Interviewer: What is the target?

Designer: It is a bacterial archease domain-containing protein, possibly just one domain of it, and the binder is an 80-residue minibinder. Every structure and outcome here is a prediction from modeled complexes, not a measurement.

Interviewer: These are the starting sequences.

Target: MANKSYEILDHPSDVRVRVFGDTKEELFSNAMRGMNEVLKSVSLKKAVNQRVVVNSFDLNALLVDFLSEVLYLSQVNKEIYTDIKFNKFSDKELEGELIGNTIESFAEDIKAVTYHDLKIEKKDGLYEATILFDI

Starting binder: DLTDEDLKKIIEEKKKKYAKIGDEPLAYFFYERAENLYAQYKAQLKKHGKKESEEVRKAIIKRILSKLEKLDELFEKAQQ

Predicted structure:
């Protein structure tokens, strides 16, 4: 199917989203919002909240594990989360309340959030990361 | 005390378990999260090298097993 001699980063089965943040928390919030753009949901405007607790080895793993947990909750609950209120945040642990809405449908499916080559960098006071979604 | 090979076996067994449910969209999700855990393990080994490895490696394995246990609990819940 796909041509394995050539790899196009933004072909139909994979999407890369580049995100930024002035703080680590903002980077994570914007990564979640970027994932929502890939899903392209239709909101039903019924407000929802979900608690999320994640622990990981380092900040890179934490981001992947966070997005994976949010994706899980979105798919199981048929919800989309546009904001998060963090109660705890460190390089290895986060806890917060996801804030969002119920949805009618997702226009796209995300199969996985991929750990491969993910690296959070800080350049000139700005955090950035590129996240690969398997669709 | 588990070895690297023991951890790899455990992860492969979980991946096979998750793959068996094949007709659920979430089965693929759980399979890939197990893959991510193994990738995180390998990344931690590479980061720490071999010099200080025994106690650190055991701690990493223990933490991966704890996360895998939680993943398995979510999987069992999702089947209900």

Where is the site?

Designer: It centers on a helical stretch of the target that includes D65, S68, E69 and Y72. On one side lies a loop carrying F57 and D58, and nearby are strand residues K111 to T114 and D134. The binder meets this surface with its second and third helices.

Interviewer: The first step is K67E, in the binder's third helix. How does it fare?

Designer: It underperforms the parent sequence in silico. Binder K67 forms a salt bridge with target D65 and a hydrogen bond to the target backbone at N55. The variant cannot be placed reliably, plausibly because glutamate gives up both and brings negative charge toward D65.

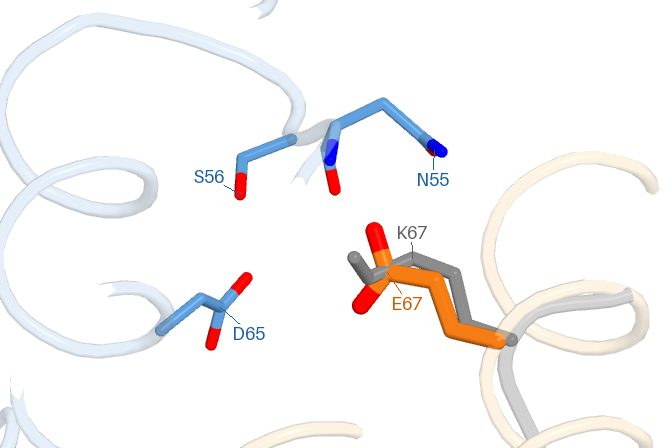
K67E overlaid on the parent's pose near target N55, S56 and D65, with the old side chain gray, the new one orange and target residues blue. These views use one predicted model apiece and draw its polar contacts as dashes; the text counts only contacts that most of the models share.

Interviewer: And K67F, at the same position?

Designer: This also underperforms in silico, with an uncertain binding mode. Phenylalanine is uncharged, so the likely problem is losing lysine's polar contacts, even without repulsion.

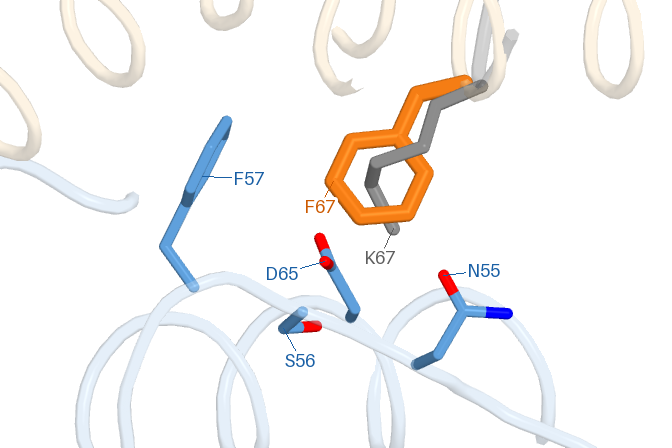
K67F overlaid on the parent's pose, with target N55, S56, F57 and D65.

Interviewer: What about K47D, in the second helix?

Designer: The mutation underperforms in silico. Binder K47 only grazes target D58, yet the variant has no dependable placement. An aspartate there may be repelled by D58.

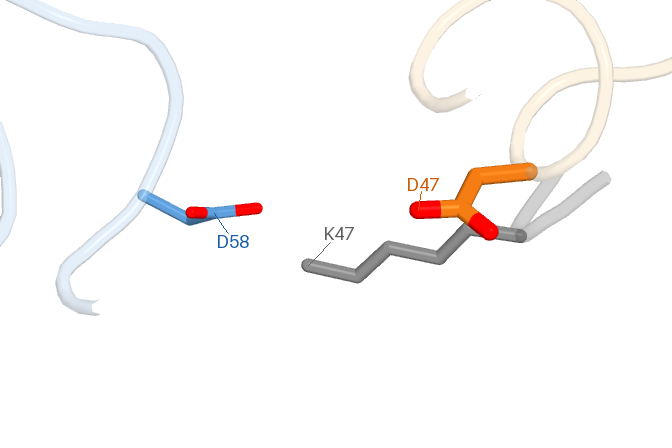
K47D beside target D58.

Interviewer: How do F30K and A78M do together?

Designer: In silico, the pair underperforms. Binder F30 rests against target Y72, while binder A78 just brushes it. The new complex is unresolved. Losing aromatic packing could be responsible, but so could the bulkier methionine.

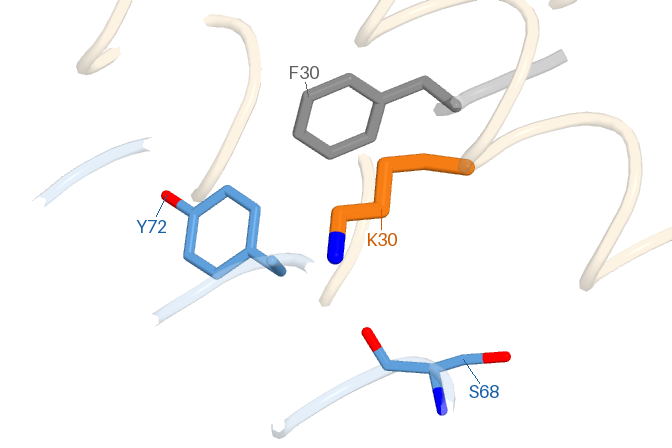
F30K overlaid on the parent's pose, with target S68 and Y72.

Interviewer: What happens with R33T?

Designer: It underperforms the parent sequence in silico. Binder R33 lies against target S68 and pairs with target E69. Threonine is short and neutral, so it probably cannot replace that salt bridge, and the prediction settles on no clear arrangement.

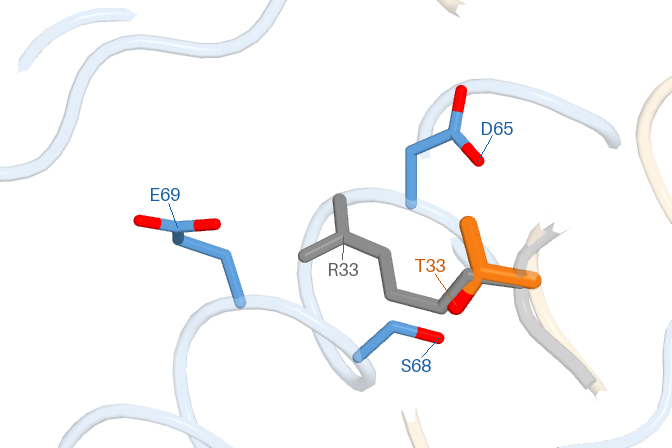
R33T overlaid on the parent's pose, with target D65, S68 and E69.

Interviewer: The next step combines I64Y and K67L.

Designer: That combination underperforms in silico, and its docking is uncertain. Binder I64 sits against target F57, where tyrosine may be too large, and leucine cannot reproduce lysine's bonds to target N55 and D65. This step cannot separate the two effects.

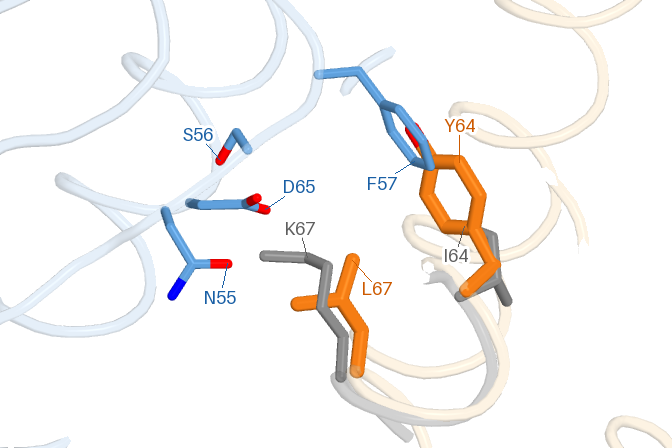
I64Y and K67L overlaid on the parent's pose, with target N55, S56, F57 and D65.

Interviewer: And F29G with R33K?

Designer: They underperform in silico. Binder F29 covers target S68, L71 and Y72, and glycine removes that side chain while tending to loosen helices. Lysine keeps arginine's charge with less reach. Without a trustworthy complex, neither mutation can be singled out.

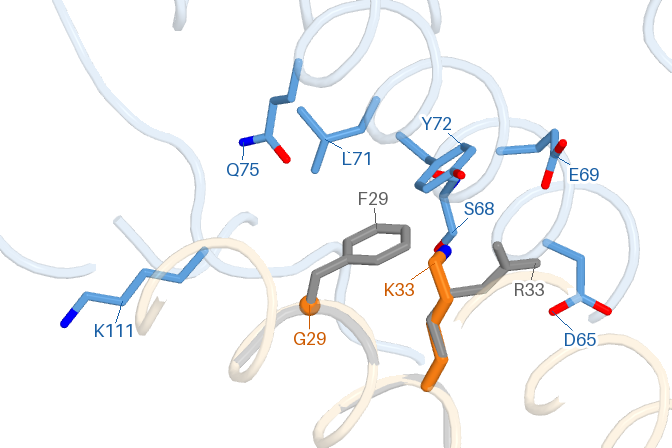
F29G and R33K overlaid on the parent's pose, with target D65, S68, E69, L71, Y72, Q75 and K111.

Interviewer: What about F29L with R63Y?

Designer: This variant underperforms in silico too, with no reliable position on the target. Leucine offers less surface than binder F29. Binder R63 leans on target F57 and hydrogen bonds to the target backbone at S56, which tyrosine may not reproduce. Either mutation could be responsible.

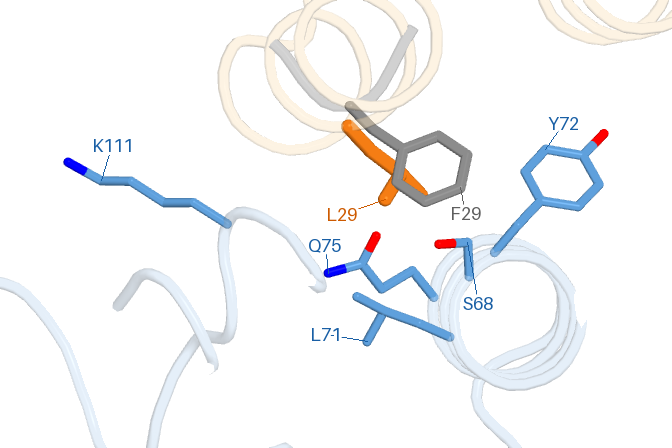
F29L with target S68, L71, Y72, Q75 and K111.

Interviewer: How does K67L do alone?

Designer: Alone, it underperforms in silico and leaves the placement unclear. Acidic, aromatic and aliphatic replacements all fall short, which suggests that lysine's contacts with target D65 and N55 are what this position needs.

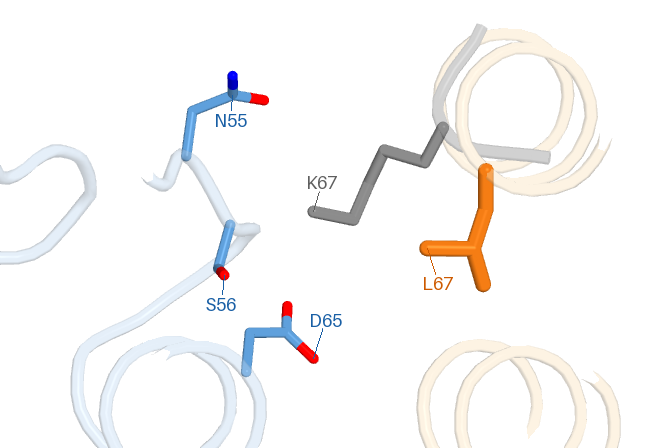
K67L overlaid on the parent's pose, with target N55, S56 and D65.

Interviewer: And I60V, in the third helix?

Designer: The valine variant underperforms in silico. Binder I60 touches target F57, and a shorter side chain may reach that ring less well. That is tentative, since the new complex is poorly defined.

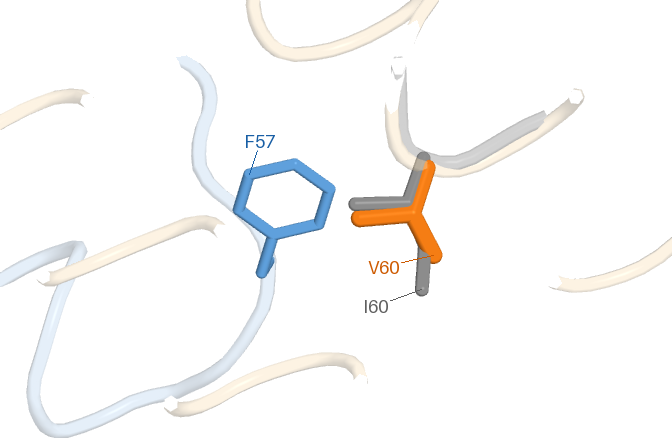
I60V overlaid on the parent's pose, with target F57.

Interviewer: What does Q40N do?

Designer: It underperforms in silico. Binder Q40 nestles among target F57, A61 and Y115 and hydrogen bonds to target D65. Asparagine keeps the amide but is one carbon shorter, so it may not reach. No convincing arrangement emerges.

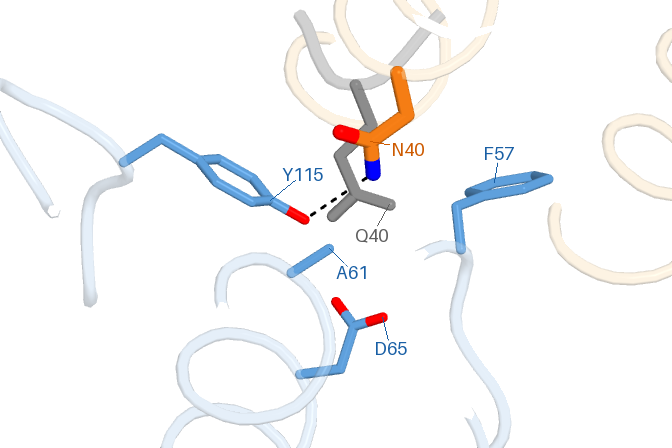
Q40N with target F57, A61, D65 and Y115.

Interviewer: What about L74K, in the third helix?

Designer: It outperforms the parent sequence in silico. Binder L74 makes only glancing contact with target E69 and Y72, whereas lysine forms a salt bridge with E69 and lies along Y72. Its charged tip and hydrocarbon stem seem to suit an acid beside an aromatic ring. L74K joins the parent sequence.

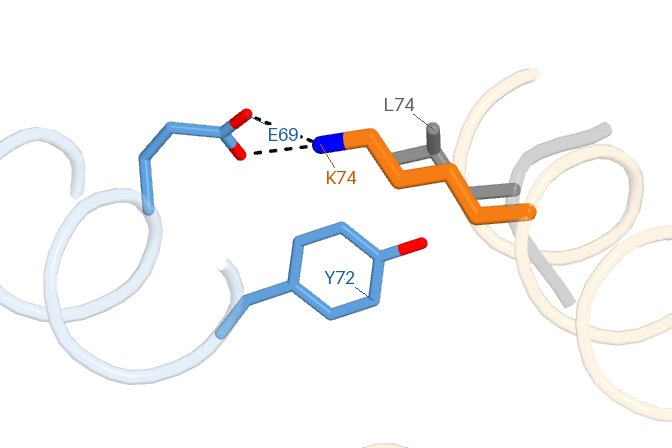
L74K with target E69 and Y72.

Interviewer: On that background, how does Q40K fare?

Designer: It underperforms by a wide margin in silico, with no credible placement. In this parent, binder Q40 contacts target A61 and Y115 and still hydrogen bonds to D65. Lysine might seem suited to that acid, but with asparagine also falling short, the spot appears to need glutamine's length and neutral amide together.

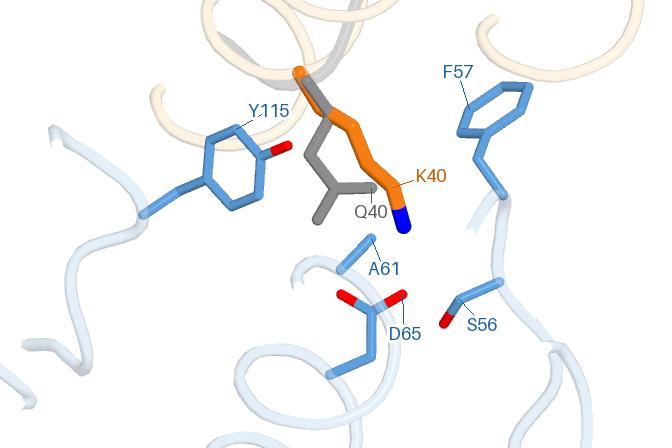
Q40K overlaid on the parent's pose, with target S56, F57, A61, D65 and Y115.

Interviewer: And E32K, in the second helix?

Designer: In silico, it far outperforms the parent sequence. Binder E32 rests on target A112 but sits close to target D134, another negative charge. Lysine keeps the A112 contact, so the gain probably comes from relieving that repulsion. E32K is carried forward.

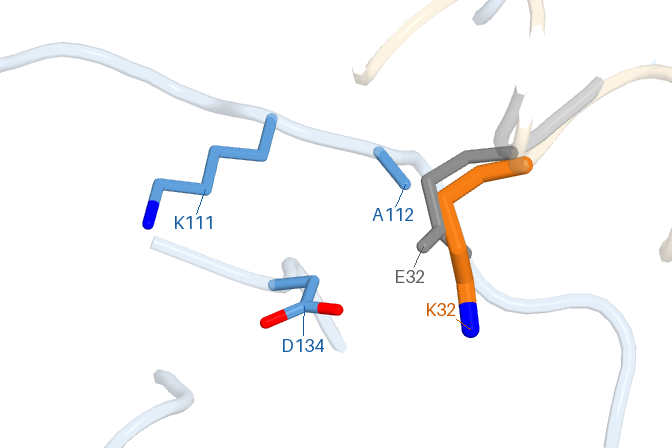
E32K with target K111, A112 and D134.

Interviewer: What happens with I60K?

Designer: It performs about the same in silico. Lysine touches target F57 as isoleucine does, presumably through its long stem. Elsewhere, binder K32 gains a salt bridge to target D134, binder R63 gains a hydrogen bond to target N55, and binder R33 switches from target D65, its partner in this parent, to E69. These shifts bring no net gain, and the parent sequence stays.

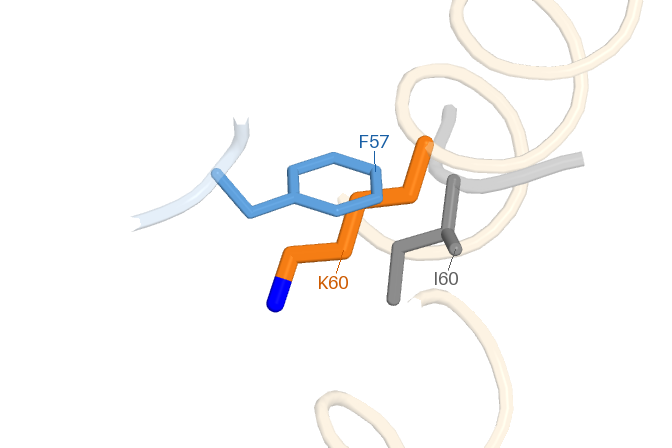
I60K beside target F57.

Interviewer: How about I64V with D72E?

Designer: Together they underperform in silico. Valine still meets target F57, and binder position 72 has no steady target contact with either acid. Binder R33 again trades target D65 for E69. Thinner packing against F57 is possible, but the contacts do not clearly explain the drop.

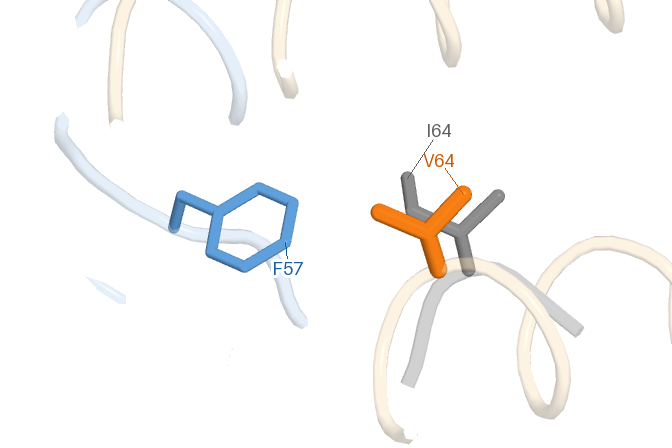
I64V beside target F57.

Interviewer: And P25E, in a binder loop?

Designer: It underperforms heavily in silico, and the variant cannot be positioned with confidence. Binder P25 has no consistent target contact, so the contacts offer no explanation. Proline's rigidity may help shape the loop leading into the second helix.

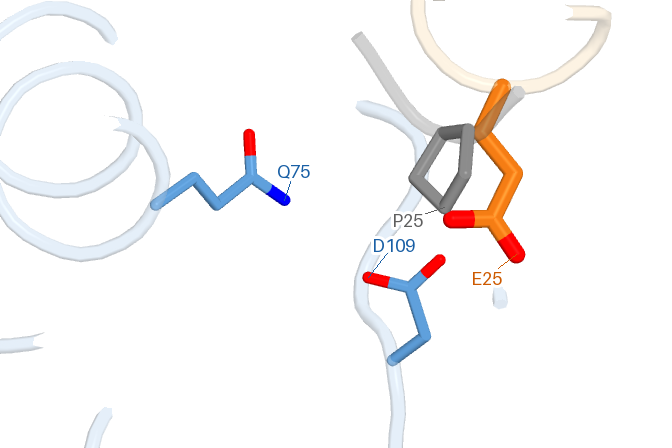
P25E with target Q75 and D109.

Interviewer: What about I60K paired with R63F?

Designer: The pair outperforms the parent sequence in silico. Binder K60 keeps the contact with target F57. Binder F63 gives up arginine's hydrogen bond to the S56 backbone but spreads across target N55, S56 and F57. Binder R33 also gains packing against target D65, and binder Q40 against F57. Since I60K alone is neutral, the phenylalanine probably drives the gain, though it is never tried without K60. Both mutations are kept.

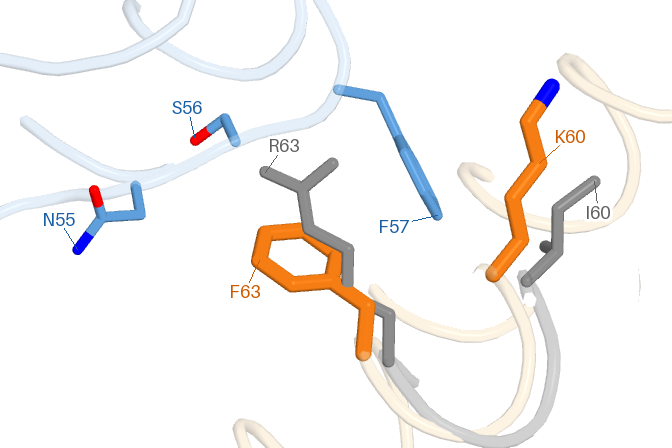
I60K and R63F with target N55, S56 and F57.

Interviewer: Which design is best overall?

Designer: The one carrying E32K, I60K, R63F and L74K. It far outperforms the starting binder in silico, and its interface is predicted with confidence.

Final binder: DLTDEDLKKIIEEKKKKYAKIGDEPLAYFFYKRAENLYAQYKAQLKKHGKKESEEVRKAKIKFILSKLEKLDEKFEKAQQ

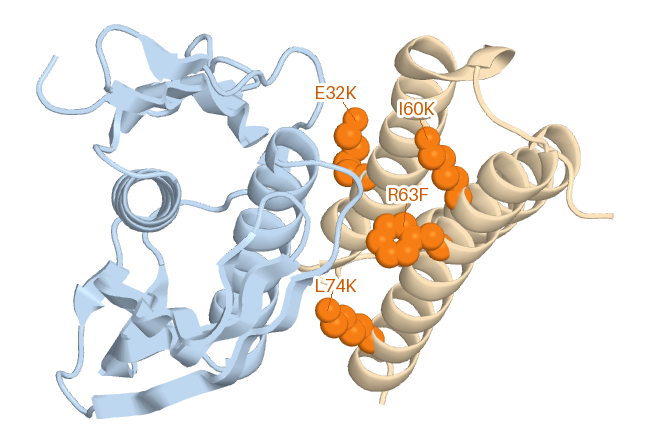
The whole final complex, with the target pale blue, the binder pale orange and side chains that differ from the start as orange spheres.

Interviewer: So what does this target want from a binder?

Designer: The predictions favor positive side chains facing its acids: binder K67 and R33 at target D65, binder K74 at target E69, and binder K32 near target D134. They also favor covering its exposed aromatic rings. Binder F29 and F30 meet target Y72, while binder F63, I64 and a long side chain at 60 surround target F57. Binder Q40 supplies a well-fitted amide at target D65, and binder Y28 and N36 hydrogen bond to target D134 and the V113 backbone.

The predictions disfavor acids at binder positions 32, 47 and 67, hydrophobic replacements for K67, shorter side chains at 33, 40 and 60, and swapping P25 for glutamate. Positive charge is not favored everywhere, either: at binder position 40, glutamine is strongly preferred to lysine.